Q: What chemical problem does this site on a molybdopterin-binding protein from Pseudomonadota pose for a nanobody?

Target: MKLSARNVIAGKVVAVTKGVTTAHVKIEIASGRLITSSITNEAVDDLDLKVGDDVSAIIKSSDVLIGKE

Starting nanobody: QVQLQESGGGLVQAGESLRLSCAASGGTSSLYLMGWFRQAPGKEREFVASIQVSDGKSYAMDFVKGRFTISRDNSKNTLYLQMNSLKPEDTAVYYCAALSKSRARDFFTEWEYWGQGTQVTVSS

Modelled complex:
């Protein structure tokens, strides 16, 4: 699969938590650092997401804002 | 506030087994994830294994898969790491860690609570 998104971060699924319609999938991307994806329960089911899966967090570069103090 | 205390470390010979415990106290009903990390001298701390508190589903890194098993006793609020077939490379300080439910939806976070560590030394 080819994607136009430029930020692809490999990780491991450490938690999958379904709410009423929305699931939160938590991914260990580096030792001690976690990213959460908020996707539909249907997307979790379609991807068959499970704790232990190898996944990628995919982030469009235009969605990354830079702040400086 | 959650407090974590590791125990069960020690000096063992290669090929032996050891079981680490992590007693959790102080608001443990709010926990979302628990896990084990380790840090060898001169190295960065590395992720070993984790367990999702709600359903007990767990994961262990490939470098310990088949040798280490993470588990949790919900009634005692205690996390375990069963360490079999120990190798000198497993020598490290082992840390228990946890993440609360309030952090479950955060886009970026770090593991929130940490124990003080327990030393595991495996001699050849």
């Amino acid at each position: 699969m080819k994607l136009s998104a430029r930020n692809v971060i490999a990780g491991k699924v450490v938690a999958v938590t379904k709410g009423v319609t929305t699931a939160h999938v938590k991914i260990e991307i580096a030792s001690g650092r976690l990213i959460t994806s908020s996707i539909t329960n249907e997307a979790v089911d379609d991807l068959d997401l499970k704790v232990g899966d190898d996944v990628s967090a995919i982030i469009k570069s235009s969605d990354v804002l830079i702040g400086k103090e | 506030q959650v407090q974590l205390q590791e125990s069960g470390g020690g000096l063992v010979q290669a090929g032996e087994s050891l079981r680490l415990s992590c007693a959790a106290s102080g608001g443990t009903s709010s926990l979302y994830l628990m896990g084990w990390f380790r840090q060898a001298p001169g190295k960065e701390r590395e992720f070993v294994a984790s367990i999702q508190v709600s359903d007990g589903k767990s994961y262990a890194m490939d470098f310990v898969k088949g040798r280490f098993t993470i588990s949790r006793d919900n009634s005692k609020n205690t996390l375990y790491l069963q360490m079999n077939s120990l190798k000198p490379e497993d020598t490290a300080v082992y840390y228990c860690a946890a993440l609360s439910k309030s952090r479950a939806r955060d886009f970026f976070t770090e593991w929130e609570y940490w124990g003080q560590g327990t030393q595991v030394t495996v001699s050849s």

A: The site is mostly strands, with hydrophobic side chains beside charged ones, so a binder must cover greasy patches while satisfying charges and exposed backbone groups. All structures and outcomes here are computed, not measured. Numbering runs sequentially along each chain, without an antibody scheme. Every replacement is in the binder, and each mutant is compared with the parent, the best design so far.

Q: Would serine 58 to phenylalanine hurt how the binder sticks?

A: No, it likely has no real effect on predicted binding, and the parent stays. Either side chain at this CDR2 position only grazes target Val51, so the ring appears to add little.

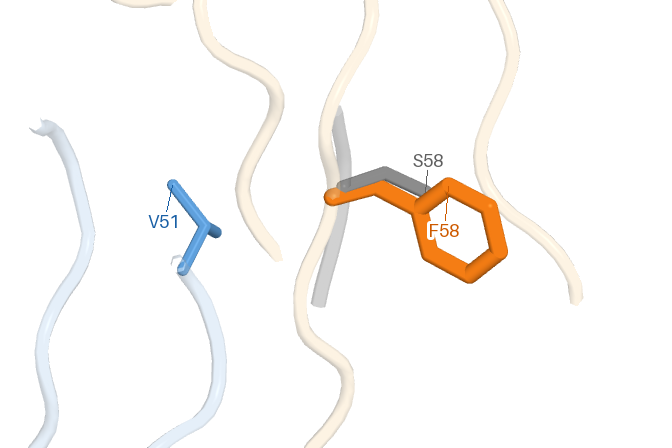
Serine 58 to phenylalanine near target Val51, with the old side chain gray, the new one orange and the target blue. Only one of the repeated predictions is pictured each time, with dashes for its possible hydrogen bonds; some don't hold up in repeat predictions, and the text doesn't count them.

Q: Do lysine 57 to aspartate and serine 58 to aspartate sacrifice binding strength?

A: No, predicted strength is preserved, and the parent stays. Asp57 rests against target Val51 as lysine does, and Asp58 remains peripheral. Binder Phe107 loses its packing with target Ile35, but this edge of CDR2 seems to tolerate negative charge.

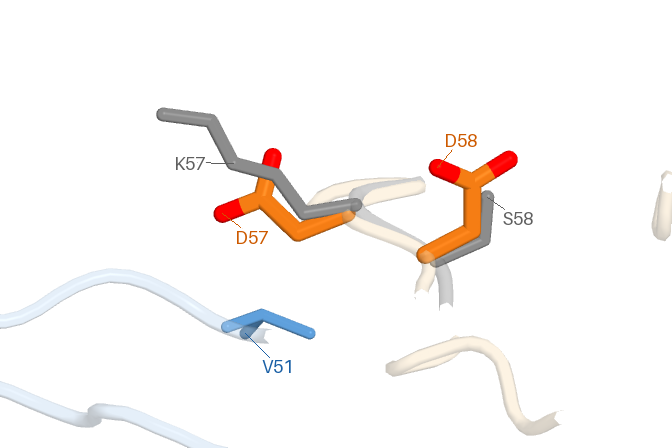
Lysine 57 to aspartate and serine 58 to aspartate, with target Val51.

Q: How do arginine 105 to glutamate and threonine 109 to serine alter recognition?

A: Predicted recognition improves, and this mutant becomes the parent. In CDR3, Glu105 still lies against target His24 but lacks arginine's hydrogen bond. Ser109 keeps the backbone bond to target Leu34 without threonine's packing. These losses don't explain the gain, and neither replacement can take the credit alone.

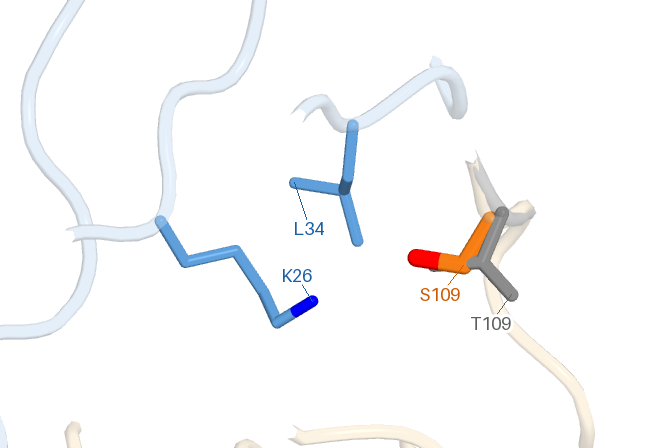
Threonine 109 to serine, with target Lys26 and Leu34.

Q: With serine 50 to lysine and phenylalanine 107 to serine, does the binder hold on any differently?

A: Yes, its predicted hold is far weaker, so the parent stays. In the parent, Ser50 in CDR2 just reaches target Val14, while Phe107 covers target Ile35 and pairs backbones with Thr36. The mutant has no reliable modelled placement. Crowding by lysine or loss of the ring could be responsible.

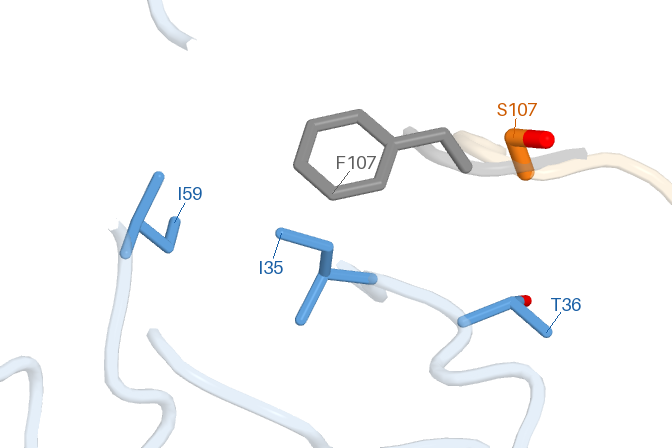
Phenylalanine 107 to serine, with target Ile35, Thr36 and Ile59.

Q: Is tyrosine 59 to threonine bad news for binding?

A: No, predicted binding rises sharply, making this the new parent. Binder Tyr59 hydrogen-bonds to target Lys12 and lies against Lys12 and Gly52. Threonine gives up the bond, keeps the packing and adds target Val51. A compact side chain may let CDR2 settle more snugly. The gain comes even though binder Glu110 loses its salt bridge to target Arg33 and binder Asp62 approaches the like charge of target Asp54.

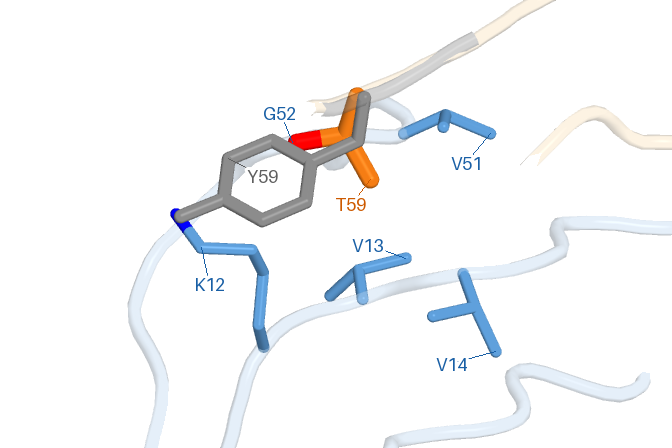
Tyrosine 59 to threonine, with target Lys12, Val51 and Gly52.

Q: Suppose we introduce tryptophan 111 to threonine. What happens to binding?

A: Predicted binding decreases greatly, and the parent stays. Trp111 in CDR3 covers target Gly32 and Leu34 and hydrogen-bonds to Glu28. Threonine loses those contacts, though it keeps the backbone pairing with Gly32 and adds another bond there. Binder Tyr32 also loses its bond to target Thr17. A small polar group apparently cannot replace the broad ring.

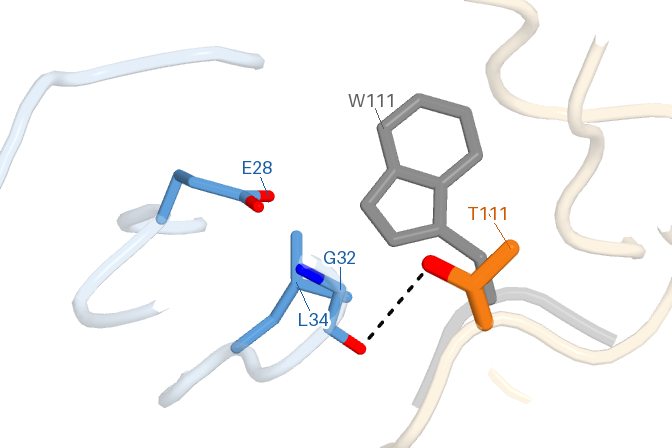
Tryptophan 111 to threonine, with target Glu28, Gly32 and Leu34.

Q: Would glutamine 52 to leucine with phenylalanine 108 to tryptophan hurt binding?

A: Yes, the pair is predicted to hurt and is not kept. Leu52 still touches target Ala15 but cannot make glutamine's hydrogen bonds to the Val16 backbone and Thr17. Trp108 extends the packing from target Ile35 to Ile29 and Arg33, and binder Glu110 regains its salt bridge. The lost bonds may outweigh these additions, though the two effects aren't separated.

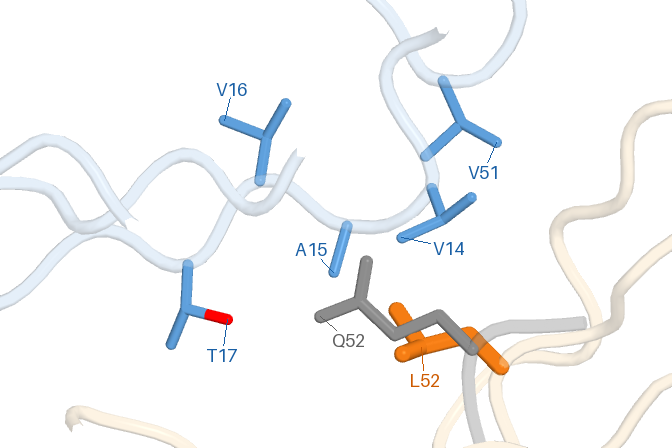
Glutamine 52 to leucine, with target Ala15, Val16 and Thr17.

Q: Does serine 109 to lysine sacrifice strength?

A: Yes, predicted strength falls, so serine stays. The backbone bond to target Leu34 persists and binder Glu110 again pairs with target Arg33, so the contacts don't account for the decline.

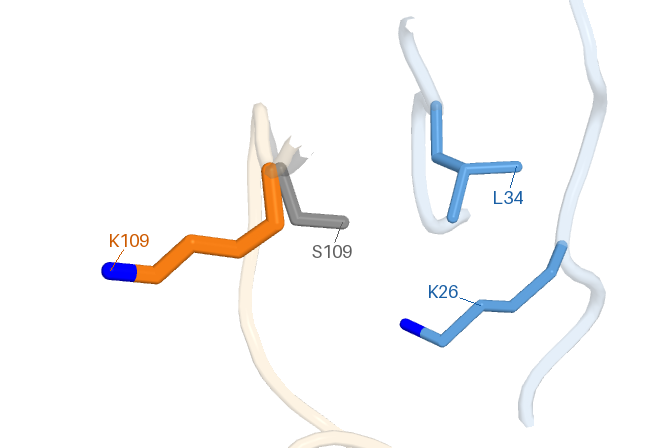
Serine 109 to lysine, with target Lys26 and Leu34.

Q: How do glutamine 52 to lysine, glutamate 105 to aspartate and serine 109 to valine alter recognition?

A: Modelled recognition worsens greatly, and the parent stays. Lys52 keeps the bonds to target Val16 and Thr17 but loses contact with Ala15, while binder Arg103 loses its backbone bond to target Lys26. Yet Asp105 adds a bond to target His24, Val109 adds packing with target Leu34, and the binder's Glu110 salt bridge returns. Added contacts need not mean a better fit, and no single culprit is identifiable.

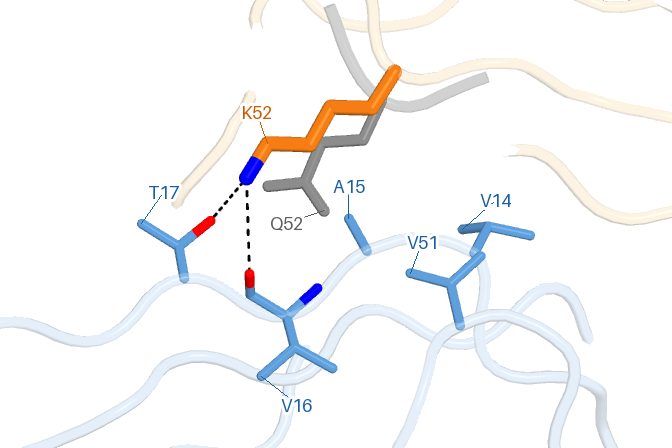
Glutamine 52 to lysine, with target Ala15, Val16 and Thr17.

Q: If we swap in tyrosine 32 to glutamate, lysine 57 to serine and phenylalanine 107 to methionine, does the hold change?

A: Yes, this mutant is predicted to hold on better and becomes the parent. In CDR1, Glu32 trades tyrosine's packing with target Ala15 and Lys26, and its bond to Thr17, for a salt bridge to Lys26. Binder Glu105 now also bridges to that lysine and touches target Thr36. Ser57 still meets target Val51, and Met107 keeps the backbone pairing with Thr36 but loses target Ile35.

Backbone bonds from binder Arg103 and Ala104 to Lys26, and from binder Asp106 to Thr36, disappear. Charge pairing around Lys26 plausibly more than compensates, but the gain belongs to the three replacements together.

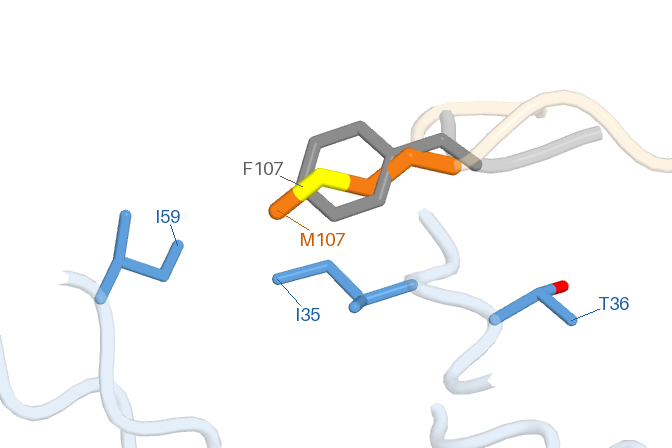
Phenylalanine 107 to methionine, with target Ile35, Thr36 and Ile59.

Q: Is tryptophan 111 to tyrosine bad news?

A: No, the prediction is neutral, and the parent stays. Tyrosine keeps the backbone bond to target Gly32 and covers Gly32 and Leu34. The bond to target Glu28 goes, as does packing by framework Phe37 and Phe47 against target Glu28 and Val14, respectively. Set beside threonine's result, this suggests that the aromatic surface matters more than the side-chain hydrogen bond.

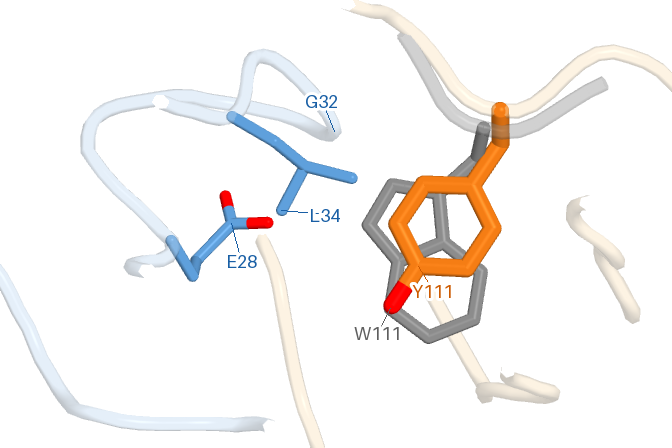
Tryptophan 111 to tyrosine, with target Glu28, Gly32 and Leu34.

Q: What happens to binding with serine 50 to glutamate?

A: Predicted binding decreases steeply, so serine stays. Ser50 only brushes target Val14, yet this mutant cannot be placed with confidence. A long, charged side chain probably suits that hydrophobic neighbourhood poorly, which also fits the earlier mutant carrying lysine here.

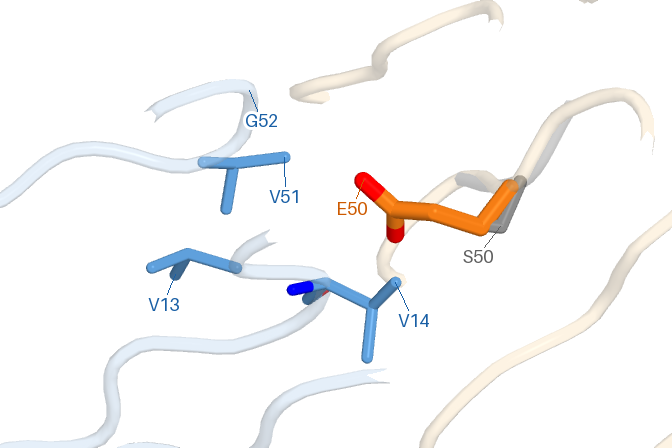
Serine 50 to glutamate, laid onto the parent's pose, with target Val13, Val14, Val51 and Gly52.

Q: Would alanine 104 to valine hurt how it sticks?

A: No, little effect is expected, and the parent stays. Neither residue at this CDR3 position makes a consistent target contact, which may explain the tolerance.

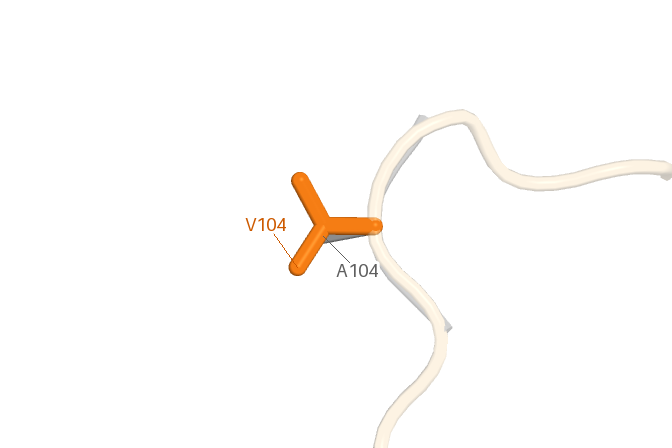
Alanine 104 to valine, with no target residue near enough to draw.

Q: Do threonine 59 to arginine and aspartate 106 to tyrosine sacrifice strength?

A: Yes, a great deal of predicted strength is lost, and neither is kept. The parent's Thr59 nestles against target Lys12, Val51 and Gly52, while its Asp106 hardly reaches target Thr36. The mutant has no dependable pose. Arginine's bulk and charge beside Lys12 are plausible causes, but tyrosine may contribute.

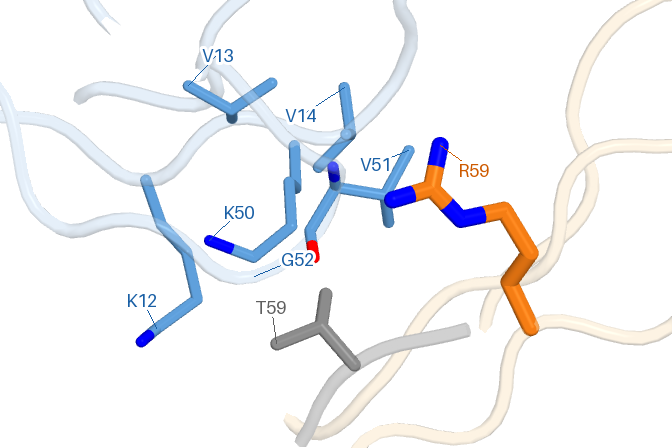
Threonine 59 to arginine, laid onto the parent's pose, with target Lys12, Val51 and Gly52.

Q: How do serine 50 to asparagine, leucine 99 to tyrosine and serine 109 to glycine alter recognition?

A: Computed recognition worsens, and the parent stays. Asn50 packs against target Val14 and bonds to its backbone. Tyr99 keeps leucine's contact with target Lys26 and adds Leu34, with which Gly109 still pairs backbones. Binder Leu33 also reaches Leu34, and binder Ala104 and Asp106 regain their backbone bonds. However, binder Glu105 loses its salt bridge to Lys26 and its contact with target Thr36. That may be the cost, though it can't be traced to one replacement.

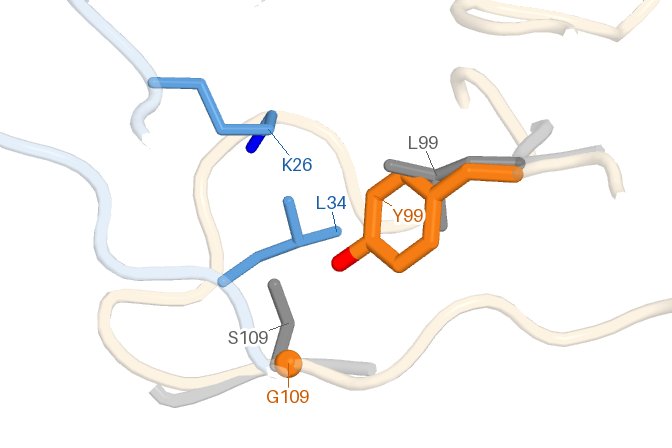
Serine 109 to glycine and leucine 99 to tyrosine, with target Lys26 and Leu34.

Q: With threonine 59 to glutamine and serine 109 to aspartate, does it hold on differently?

A: Yes, it is predicted to lose much of its hold, so the parent stays. Without a trustworthy pose, the fate of Thr59's packing and Ser109's backbone bond is unclear. Glutamine may be too long for the spot beside target Lys12, or aspartate poorly suited beside target Leu34.

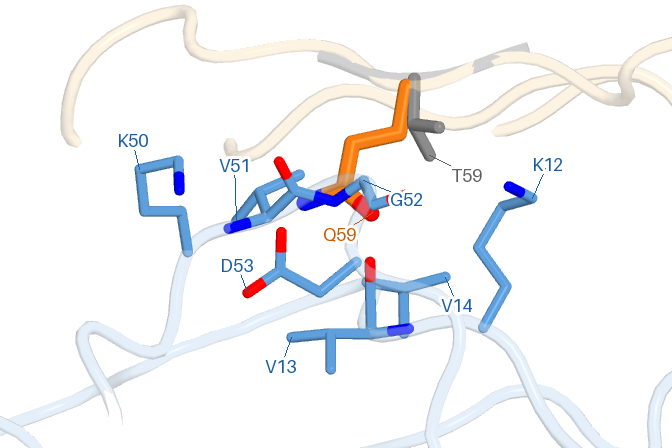
Threonine 59 to glutamine, laid onto the parent's pose, with target Lys12, Val51 and Gly52.

Q: Which design is best overall?

A: The last parent: QVQLQESGGGLVQAGESLRLSCAASGGTSSLELMGWFRQAPGKEREFVASIQVSDGSSTAMDFVKGRFTISRDNSKNTLYLQMNSLKPEDTAVYYCAALSKSRAEDMFSEWEYWGQGTQVTVSS

It differs from the start by carrying Glu32, Ser57, Thr59, Glu105, Met107 and Ser109. Its predicted binding is far better, and its interface is confidently modelled.

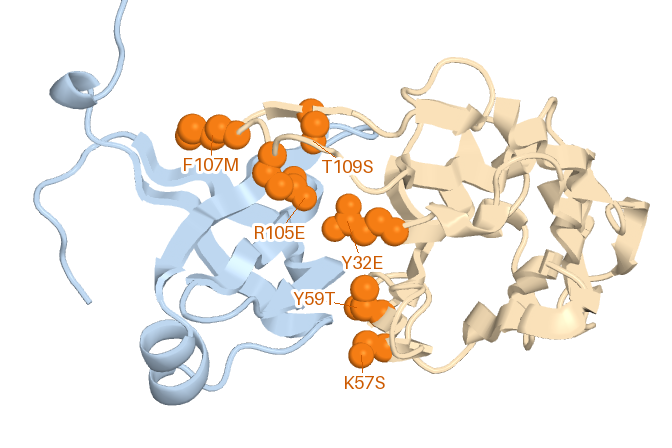
The final complex, with the target pale blue, the binder pale orange and side chains that differ from the start as orange spheres.

Q: What does this target want from a binder?

A: The predictions favor a CDR3 whose backbone at 107, 109 and 111 pairs with target Thr36, Leu34 and Gly32, while framework Phe37 and Phe47 cover the surface around target Glu28. The clearest side-chain preferences, each from single replacements, are compact threonine at 59, an aromatic ring at 111 and small serine at 50. Combined replacements suggest, less firmly, glutamates at 32 and 105 to meet target Lys26, glutamine at 52 to engage target Ala15 through Thr17, and serine at 109.

Binder positions 57, 58 and 104 look tolerant. The predictions disfavor losing the ring at 111, long charged side chains at 50, lysine at 109 and probably long or bulky residues at 59.